Antibody Fv variants against a zinc-finger domain-containing protein

The target is a zinc-finger domain-containing protein from Alphaproteobacteria. The site spans its N-terminal segment and several strands with their adjoining loops.

Target sequence: MAGHPIPHFSNDAGHSTITVGVKEFMCVGANPPHDHPHVYLDMGDEPEIVCGYCSTLYRYDAALRADETRPEGCLFAAAA

Starting Fv: VH: EVKLEESGGGLVQPGGSMKLSCAASGFPHKSYMIDWVRQSPEKGLEWVAEIIKRKKGDAIHYAESVKGRFTVSRDDSKSSVYLQMNSLRAEDTGIYYCSGEDSYYWGQGTLVTVSA VL: QVVLTQSPGIMSASPGEKVTITCSASSSVYEMYWFQQKPGTSPKLWIYSASILKSGVPARFRGSGSGTSYSLTISRMEAEDAATYYCQQDDYDSATFGGGTKLEIK

Structure prediction before any mutation:
């Protein structure tokens, strides 16, 4: 509720793994209306985490910017 | 499935103290965000506090109206988040909800009445 | 502290009527949420990120806006839409709600 700006990622394409440039973020799952509850994920010192709702494996790569993903296009953006 | 249940409300005199509990289960991860929100006929919905359980240490935020009087804590062994309310005032009267998963889940609420 | 002003405070609409509820912010906000609440129940998340309907919300609802001006629109009022609607914004370390709009069916 009180939070700011932490990246949100989606896996609408169904990738088994998404590489991201941050260790704290929100997973939305598929794009609306099929999204799961937006869940806060925190890798801590680990290089990866699996979302408990959608099973997406997120891996950290420090070379990526906070808004980058690999595969590309998994940054969740609110519709204009 | 996430399940939230508030408890601990009741009648208390101005200047008194009360501790609310939010029993929180079914989160798929050890990290989470939980908010306290209250509601009264006079003010409608009012955000009170947030706890973010982080591996690097909890982040806790309070509404200006409750800073210094209310304290959020948690006990993982009981799957619970708490709201300790001190120096209660009549304007603290309302239904207190806990909310989780970015407002996807809400408990049923617990009534707090601050009255002489 | 961001203040949200909802308008109108109370309104009535006939079945099939278009309804627009507004939420004005005292400064630009990062995230805008809408909640629906019926008497005796907890609030329900209805719209998030200003324009995205939560799963299960009827398609007749629409959220729009940016910056300081936001709205919730019902294209065709139905009896079940009678409720109180709240907007809510996020800031860095705080959140605030609007005062609510009570929507009644005529």
């Amino acid at each position: 509720m009180a939070g700011h700006p932490i990246p949100h990622f989606s896996n609408d394409a169904g990738h088994s793994t998404i590489t991201v440039g941050v260790k704290e973020f929100m997973c939305v799952g598929a794009n609306p209306p099929h999204d799961h509850p937006h869940v806060y994920l925190d890798m801590g010192d680990e290089p990866e985490i699996v979302c408990g709702y959608c099973s997406t494996l997120y891996r950290y790569d420090a070379a990526l910017r906070a808004d980058e993903t690999r595969p590309e296009g998994c940054l969740f953006a609110a519709a204009a | 499935e996430v399940k939230l249940e508030e408890s601990g409300g009741g009648l208390v005199q101005p200047g008194g103290s009360m501790k609310l509990s939010c029993a929180a289960s079914g989160f798929p991860h050890k990290s989470y965000m939980i908010d306290w929100v209250r509601q009264s006929p006079e003010k409608g919905l009012e955000w009170v506090a947030e706890i973010i359980k982080r591996k690097k240490g909890d982040a806790i935020h309070y509404a200006e109206s409750v800073k210094g009087r209310f304290t959020v804590s948690r006990d993982d062994s009981k799957s619970s988040v708490y709201l300790q309310m001190n120096s209660l005032r009549a304007e603290d009267t309302g239904i207190y909800y806990c909310s989780g998963e970015d407002s996807y889940y809400w408990g049923q609420g617990t009534l707090v009445t601050v009255s002489a | 502290q961001v203040v949200l002003t909802q308008s109108p405070g109370i309104m009535s609409a006939s079945p099939g009527e278009k309804v627009t509820i507004t939420c004005s912010a005292s400064s630009s906000v990062y995230e805008m949420y809408w909640f629906q609440q019926k008497p005796g129940t907890s609030p329900k998340l209805w719209i998030y990120s200003a324009s995205i309907l939560k799963s299960g919300v009827p398609a007749r609802f629409r959220g729009s806006g940016s910056g300081t001006s936001y709205s919730l629109t019902i294209s065709r009022m139905e009896a079940e839409d009678a409720a109180t609607y709240y907007c809510q914004q996020d800031d860095y370390d705080s959140a605030t709600f609007g005062g609510g709009t009570k929507l009644e069916i005529k």

All structures are computed, so every binding effect is a prediction, not a measurement. HC and LC mark the antibody's heavy and light chains, each numbered sequentially. Each candidate is compared with the parent, the best design so far.

(1) HC Lys56→Thr with LC Asp93→Glu leaves predicted binding about the same, and the parent stays. Threonine gives up a CDR-H2 salt bridge to target Glu24, while either LC acid only grazes the target. The bridge appears dispensable, perhaps offset by new contacts between HC Lys55 and target Met43.

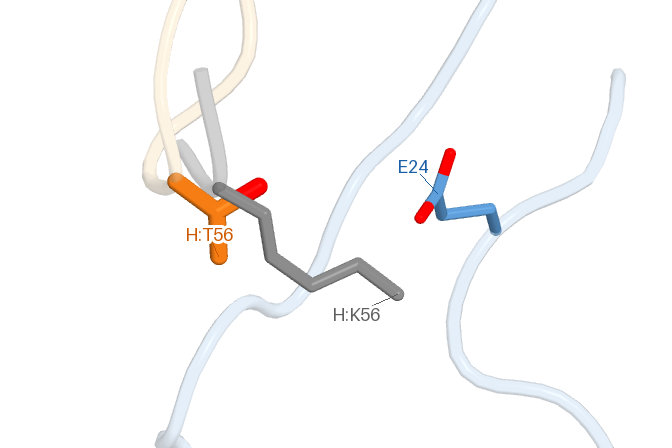
HC Lys56→Thr is shown with target Glu24, with the old side chain gray, the new one orange and the target blue. In every panel, a dashed line is a polar contact in that particular model; the text follows the consensus of the predictions, so the two can differ.

(2) HC Pro28→Ala and Tyr104→Phe with LC Tyr30→Val and Ser49→Asn make little difference to the modelled interface and are not kept. HC Phe104 still lies against target Pro37 and His38 but lacks the hydroxyl that bonded to target Asp35. HC Ala28 loses target Gly52, LC Val30 trades target Pro5 for Ala80, and LC Asn49 leaves target Ala78. Gains elsewhere may compensate.

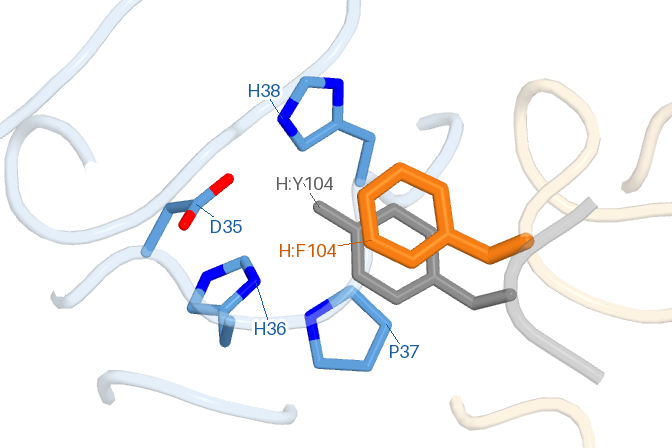
HC Tyr104→Phe is shown with target Asp35, His36, Pro37 and His38.

(3) With HC Met33→Phe and Tyr104→Phe, the modelled interface improves, and this candidate becomes the parent. In CDR-H1, HC Phe33 retains target Met26 and Tyr40 and adds His4, while HC Phe104 again packs without the hydrogen bond. An aromatic ring at HC 33 plausibly fills the space among those side chains better, although neither change is tested alone.

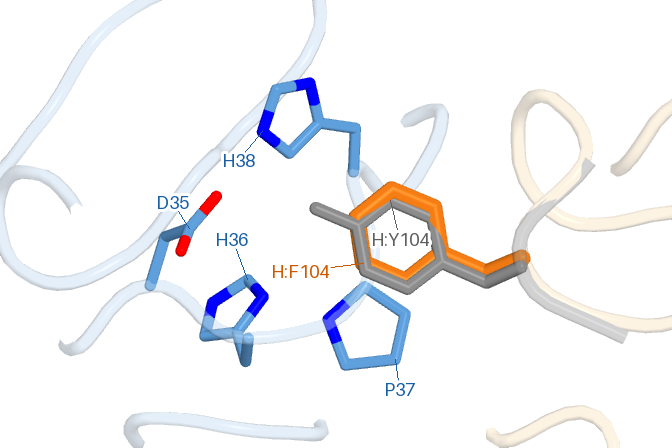
HC Tyr104→Phe appears beside target Asp35 through His38.

(4) HC His29→Phe, Phe33→Met, Lys55→Ser and Phe104→Tyr are together expected to hurt. Two of these undo the previous step. In addition, HC Phe29 loses histidine's packing against target Leu41 and Cys51 and cannot form its hydrogen bond to the Gly52 backbone. HC Ser55 still bonds to target Asp42 but loses lysine's packing.

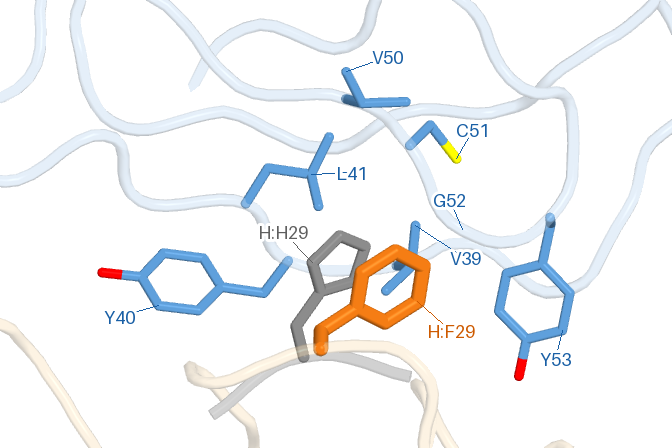
HC His29→Phe is shown among target residues including Leu41, Cys51 and Gly52.

(5) The candidate carrying HC Asp35→Glu and LC Tyr48→Phe is predicted to bind more weakly. The LC framework ring stays against target Pro32 and His38, but its hydrogen bond to target Asp35 disappears. The longer HC acid bonds to the backbone of target Met1, yet HC Val37 and Trp47 lose that methionine, suggesting a poorer fit between the chains.

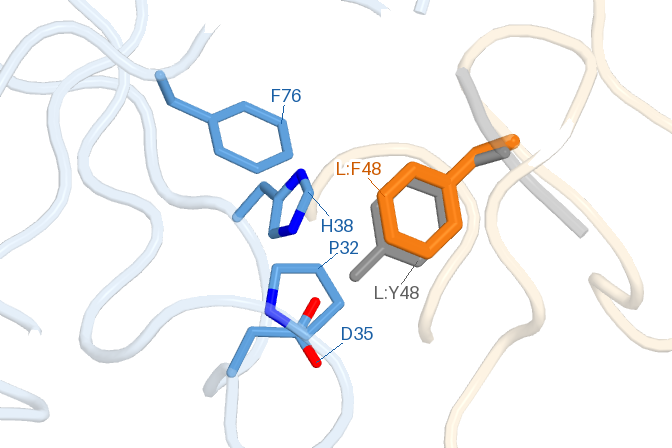
LC Tyr48→Phe is shown with target Pro32, Asp35, His38 and Phe76.

(6) HC Lys55→Arg with LC Tyr48→Arg is expected to hurt greatly. No reliable complex emerges, so the new contacts are unknown. In the parent, the lysine engages target Asp42 and Gly44, and the tyrosine offers a ring and a hydroxyl that arginine may replace poorly.

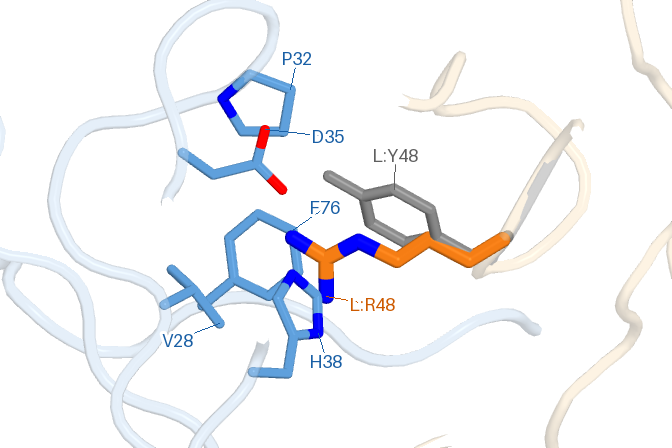
LC Tyr48→Arg is overlaid on the parent's pose near target Pro32, Asp35, His38 and Phe76.

(7) With HC Asp35→Glu, Glu50→Ala and Lys55→Thr plus LC Tyr92→Asn, the modelled interface deteriorates. Alanine removes hydrogen bonds to target Ala2 and His4, whereas HC Thr55 and LC Asn92 keep their partners. HC Val37 and Trp47 again lose target Met1, which casts suspicion on HC Glu35 without isolating it.

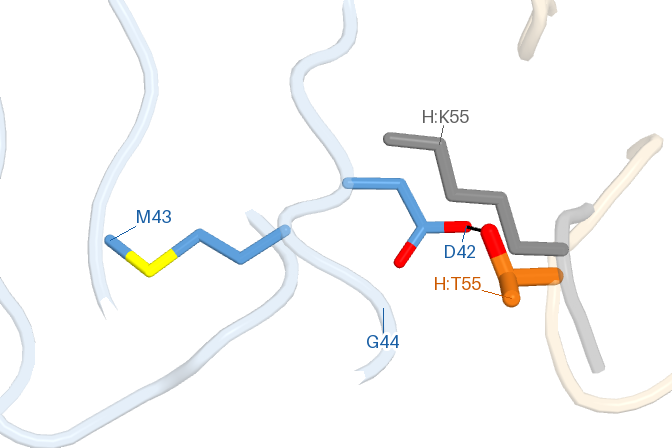
HC Lys55→Thr is shown with target Asp42, Met43 and Gly44.

(8) HC Phe33→Leu, Glu101→Arg and Phe104→Val with LC Tyr30→Asn give a candidate predicted to bind far more weakly. Its placement is uncertain. Three rings that touched the target are removed, and the charge is reversed on a CDR-H3 residue that bonded to target Tyr53; any of these could contribute.

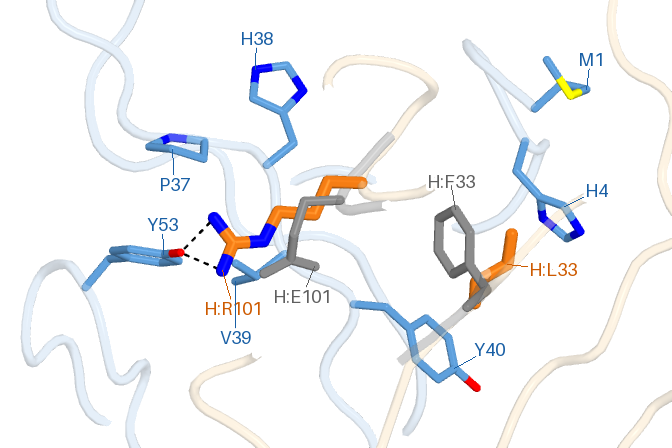
HC Glu101→Arg and Phe33→Leu appear with target residues including His4, Val39, Tyr40 and Tyr53.

(9) Combining HC Phe33→Gly, Lys53→Met and Phe104→Tyr with LC Met32→Val is expected to hurt severely. No dependable binding geometry results. Glycine removes the side chain that met target His4, Met26 and Tyr40, a plausible but unproven cause, since HC Lys53 and LC Met32 had little or no contact to lose.

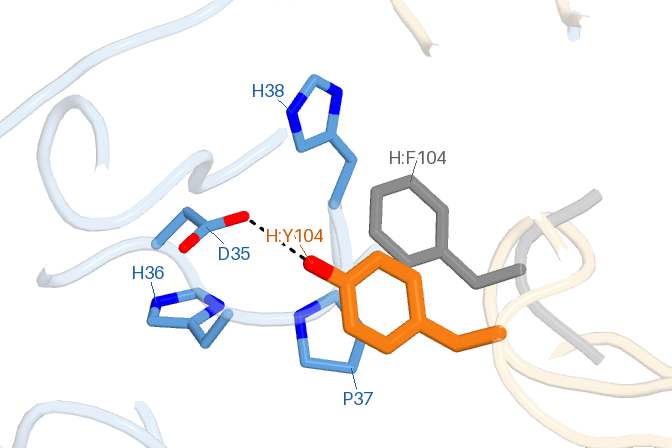
HC Phe104→Tyr is shown beside target Asp35 through His38.

(10) After HC Ser31→Ile and Arg54→Lys, the Fv is predicted to bind much more weakly. It cannot be placed with confidence. Isoleucine is bulkier than serine and cannot supply its side-chain hydrogen bond to target Asp42. Lysine keeps the charge but may not reproduce arginine's salt bridge to target Glu24.

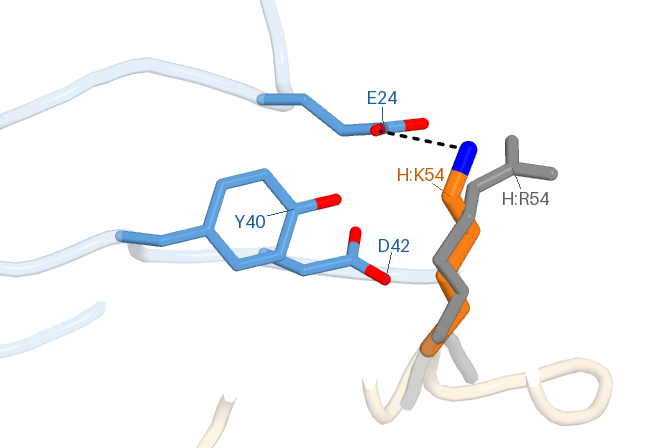
HC Arg54→Lys is shown with target Glu24, Tyr40 and Asp42.

(11) LC Tyr92→Val alone leaves predicted binding essentially unchanged, and the parent is retained. Valine rests against target Pro5 as tyrosine did, so this CDR-L3 position appears not to need a ring.

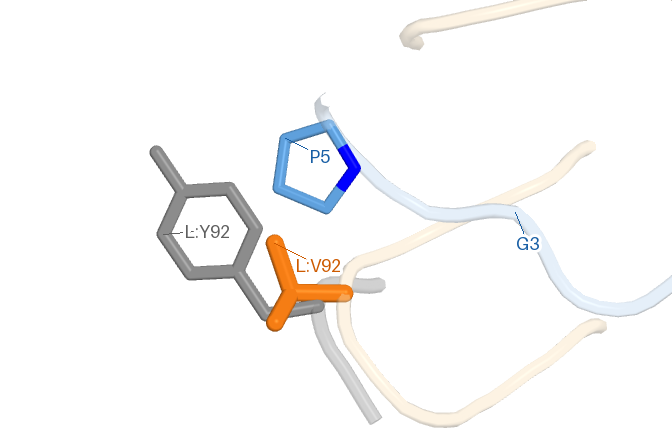
LC Tyr92→Val is shown with target Gly3 and Pro5.

(12) With HC Ser103→Tyr and LC Gln88→Met, the modelled interface deteriorates. Glutamine both touched target Met1 and bonded to its backbone, whereas neither new side chain holds a lasting contact. HC Asp35 and Val37 also lose that methionine. The missing amide, the added bulk or both may unsettle the target's N-terminus.

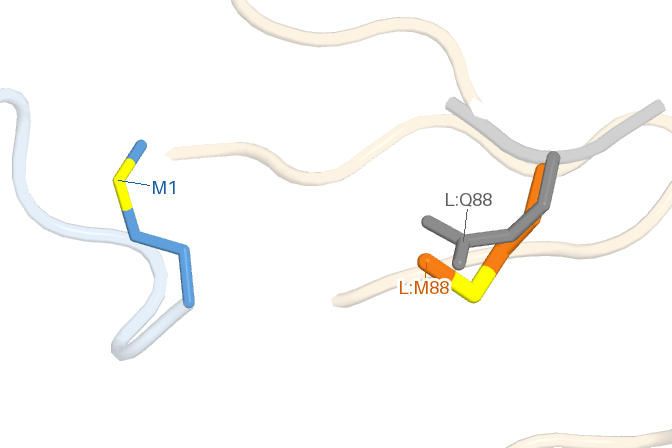
LC Gln88→Met is shown with target Met1.

(13) HC Lys53→Asp with LC Tyr92→Gly is expected to hurt. Glycine only brushes target Pro5, and a backbone hydrogen bond between LC Asp91 and target Gly3 is lost, possibly through greater loop flexibility. HC Ser31 also loses target Asp42, which the new acid may repel.

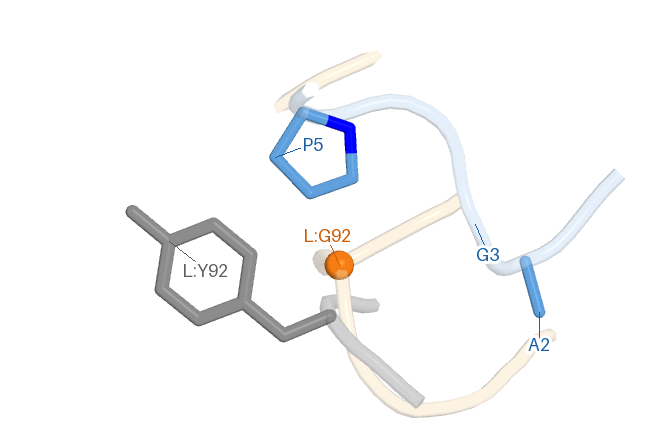
LC Tyr92→Gly is shown with target Ala2, Gly3 and Pro5.

(14) HC Tyr105→Asp with LC Tyr30→Phe, Lys54→Ala and Tyr92→Ser yields a new parent, predicted to bind more tightly. LC Phe30 keeps target Pro5 and adds Ala79. However, HC Asp105 leaves target Pro37, LC Ser92 makes only glancing contacts, and LC 54 has no steady partner before or after. Elsewhere, HC Glu50 bonds to the target Met1 backbone, and HC Glu101 switches its hydrogen bond from target Tyr53 to the Tyr40 backbone. These mixed shifts single out no one change.

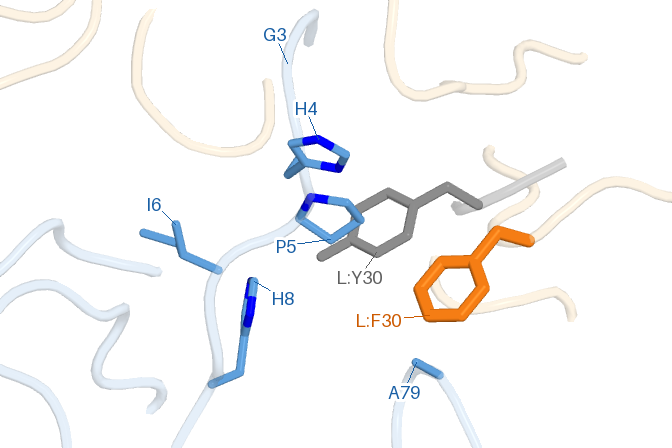
LC Tyr30→Phe appears with target residues including His4, Pro5 and Ala79.

(15) LC Glu31→Ser is expected to help and is carried forward. Neither side chain at this CDR-L1 position steadily touches the target, so the effect is probably indirect. LC Tyr33 gains target Ala2 and Gly3, and LC Gln88 bonds to the Ala2 backbone, while HC Trp47 and Glu50 lose contacts with that residue. The target's N-terminal segment seems to settle toward the LC.

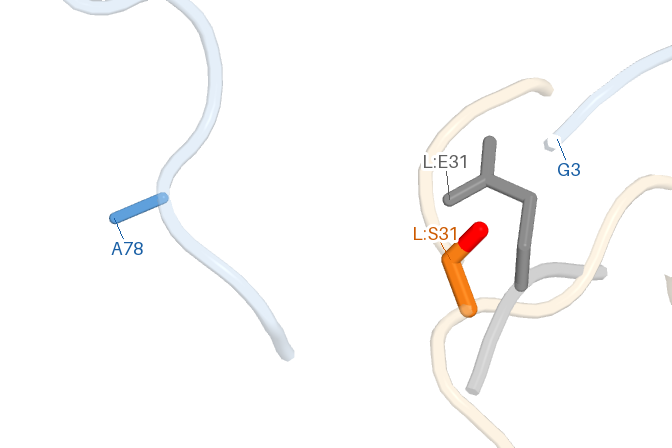
LC Glu31→Ser is shown with target Gly3 and Ala78.

(16) With LC Ser31→Asn, the modelled interface deteriorates sharply. The position still lacks steady contact, but target Ala2 returns from LC Tyr33 to the HC, HC Val37 loses target Met1, and HC Phe33 loses target Met26. Serine outperforms both larger residues, suggesting that size matters, though the contacts do not explain so large a drop.

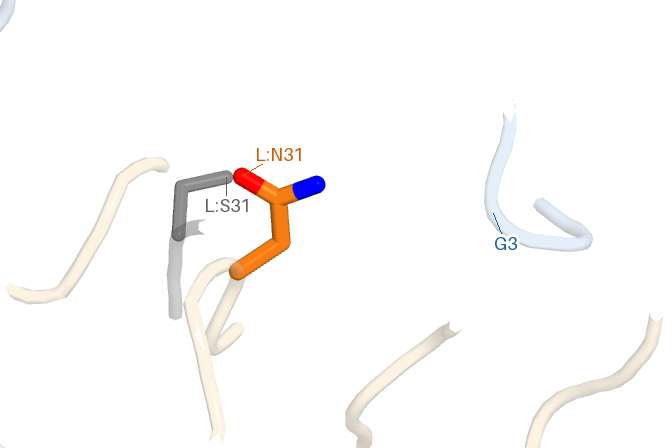
LC Ser31→Asn is shown with target Gly3.

Candidate 15 is the best design overall, with a confidently modelled interface, and is predicted to bind far more tightly than the starting Fv. It carries HC Met33→Phe, Tyr104→Phe and Tyr105→Asp, with LC Tyr30→Phe, Glu31→Ser, Lys54→Ala and Tyr92→Ser.

Final Fv: VH: EVKLEESGGGLVQPGGSMKLSCAASGFPHKSYFIDWVRQSPEKGLEWVAEIIKRKKGDAIHYAESVKGRFTVSRDDSKSSVYLQMNSLRAEDTGIYYCSGEDSFDWGQGTLVTVSA VL: QVVLTQSPGIMSASPGEKVTITCSASSSVFSMYWFQQKPGTSPKLWIYSASILASGVPARFRGSGSGTSYSLTISRMEAEDAATYYCQQDDSDSATFGGGTKLEIK

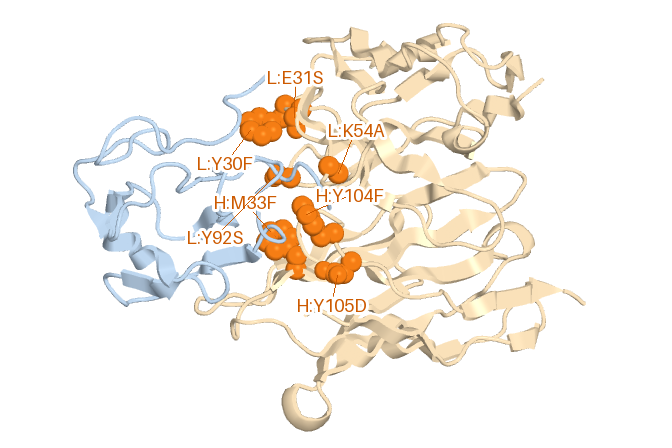
The final complex is shown with the target pale blue, the Fv pale orange and side chains that differ from the start as orange spheres.

The predictions favor a binder that encloses target Met1 between its chains. Hydrophobic HC Val37, Trp47 and Trp106 and LC Phe97 supply packing, while polar HC Asp35 and Glu50 and LC Gln88 and Asp90 bond to the backbone of target Met1 or Ala2. They also favor rings at HC 33, against target His4, Met26 and Tyr40, and at HC 104, against target Pro37 and His38, together with a small serine at LC 31.

Around this core, the favored side chains are polar: HC His29 for the target Gly52 backbone, HC Ser31 and Lys55 for target Asp42, HC Arg54 for target Glu24, and LC Tyr48 for target Asp35. LC 92 tolerates valine or serine. The clearest change to avoid is asparagine at LC 31. Combined changes also argue against shrinking the central rings, removing these polar partners, or adding bulk around target Met1.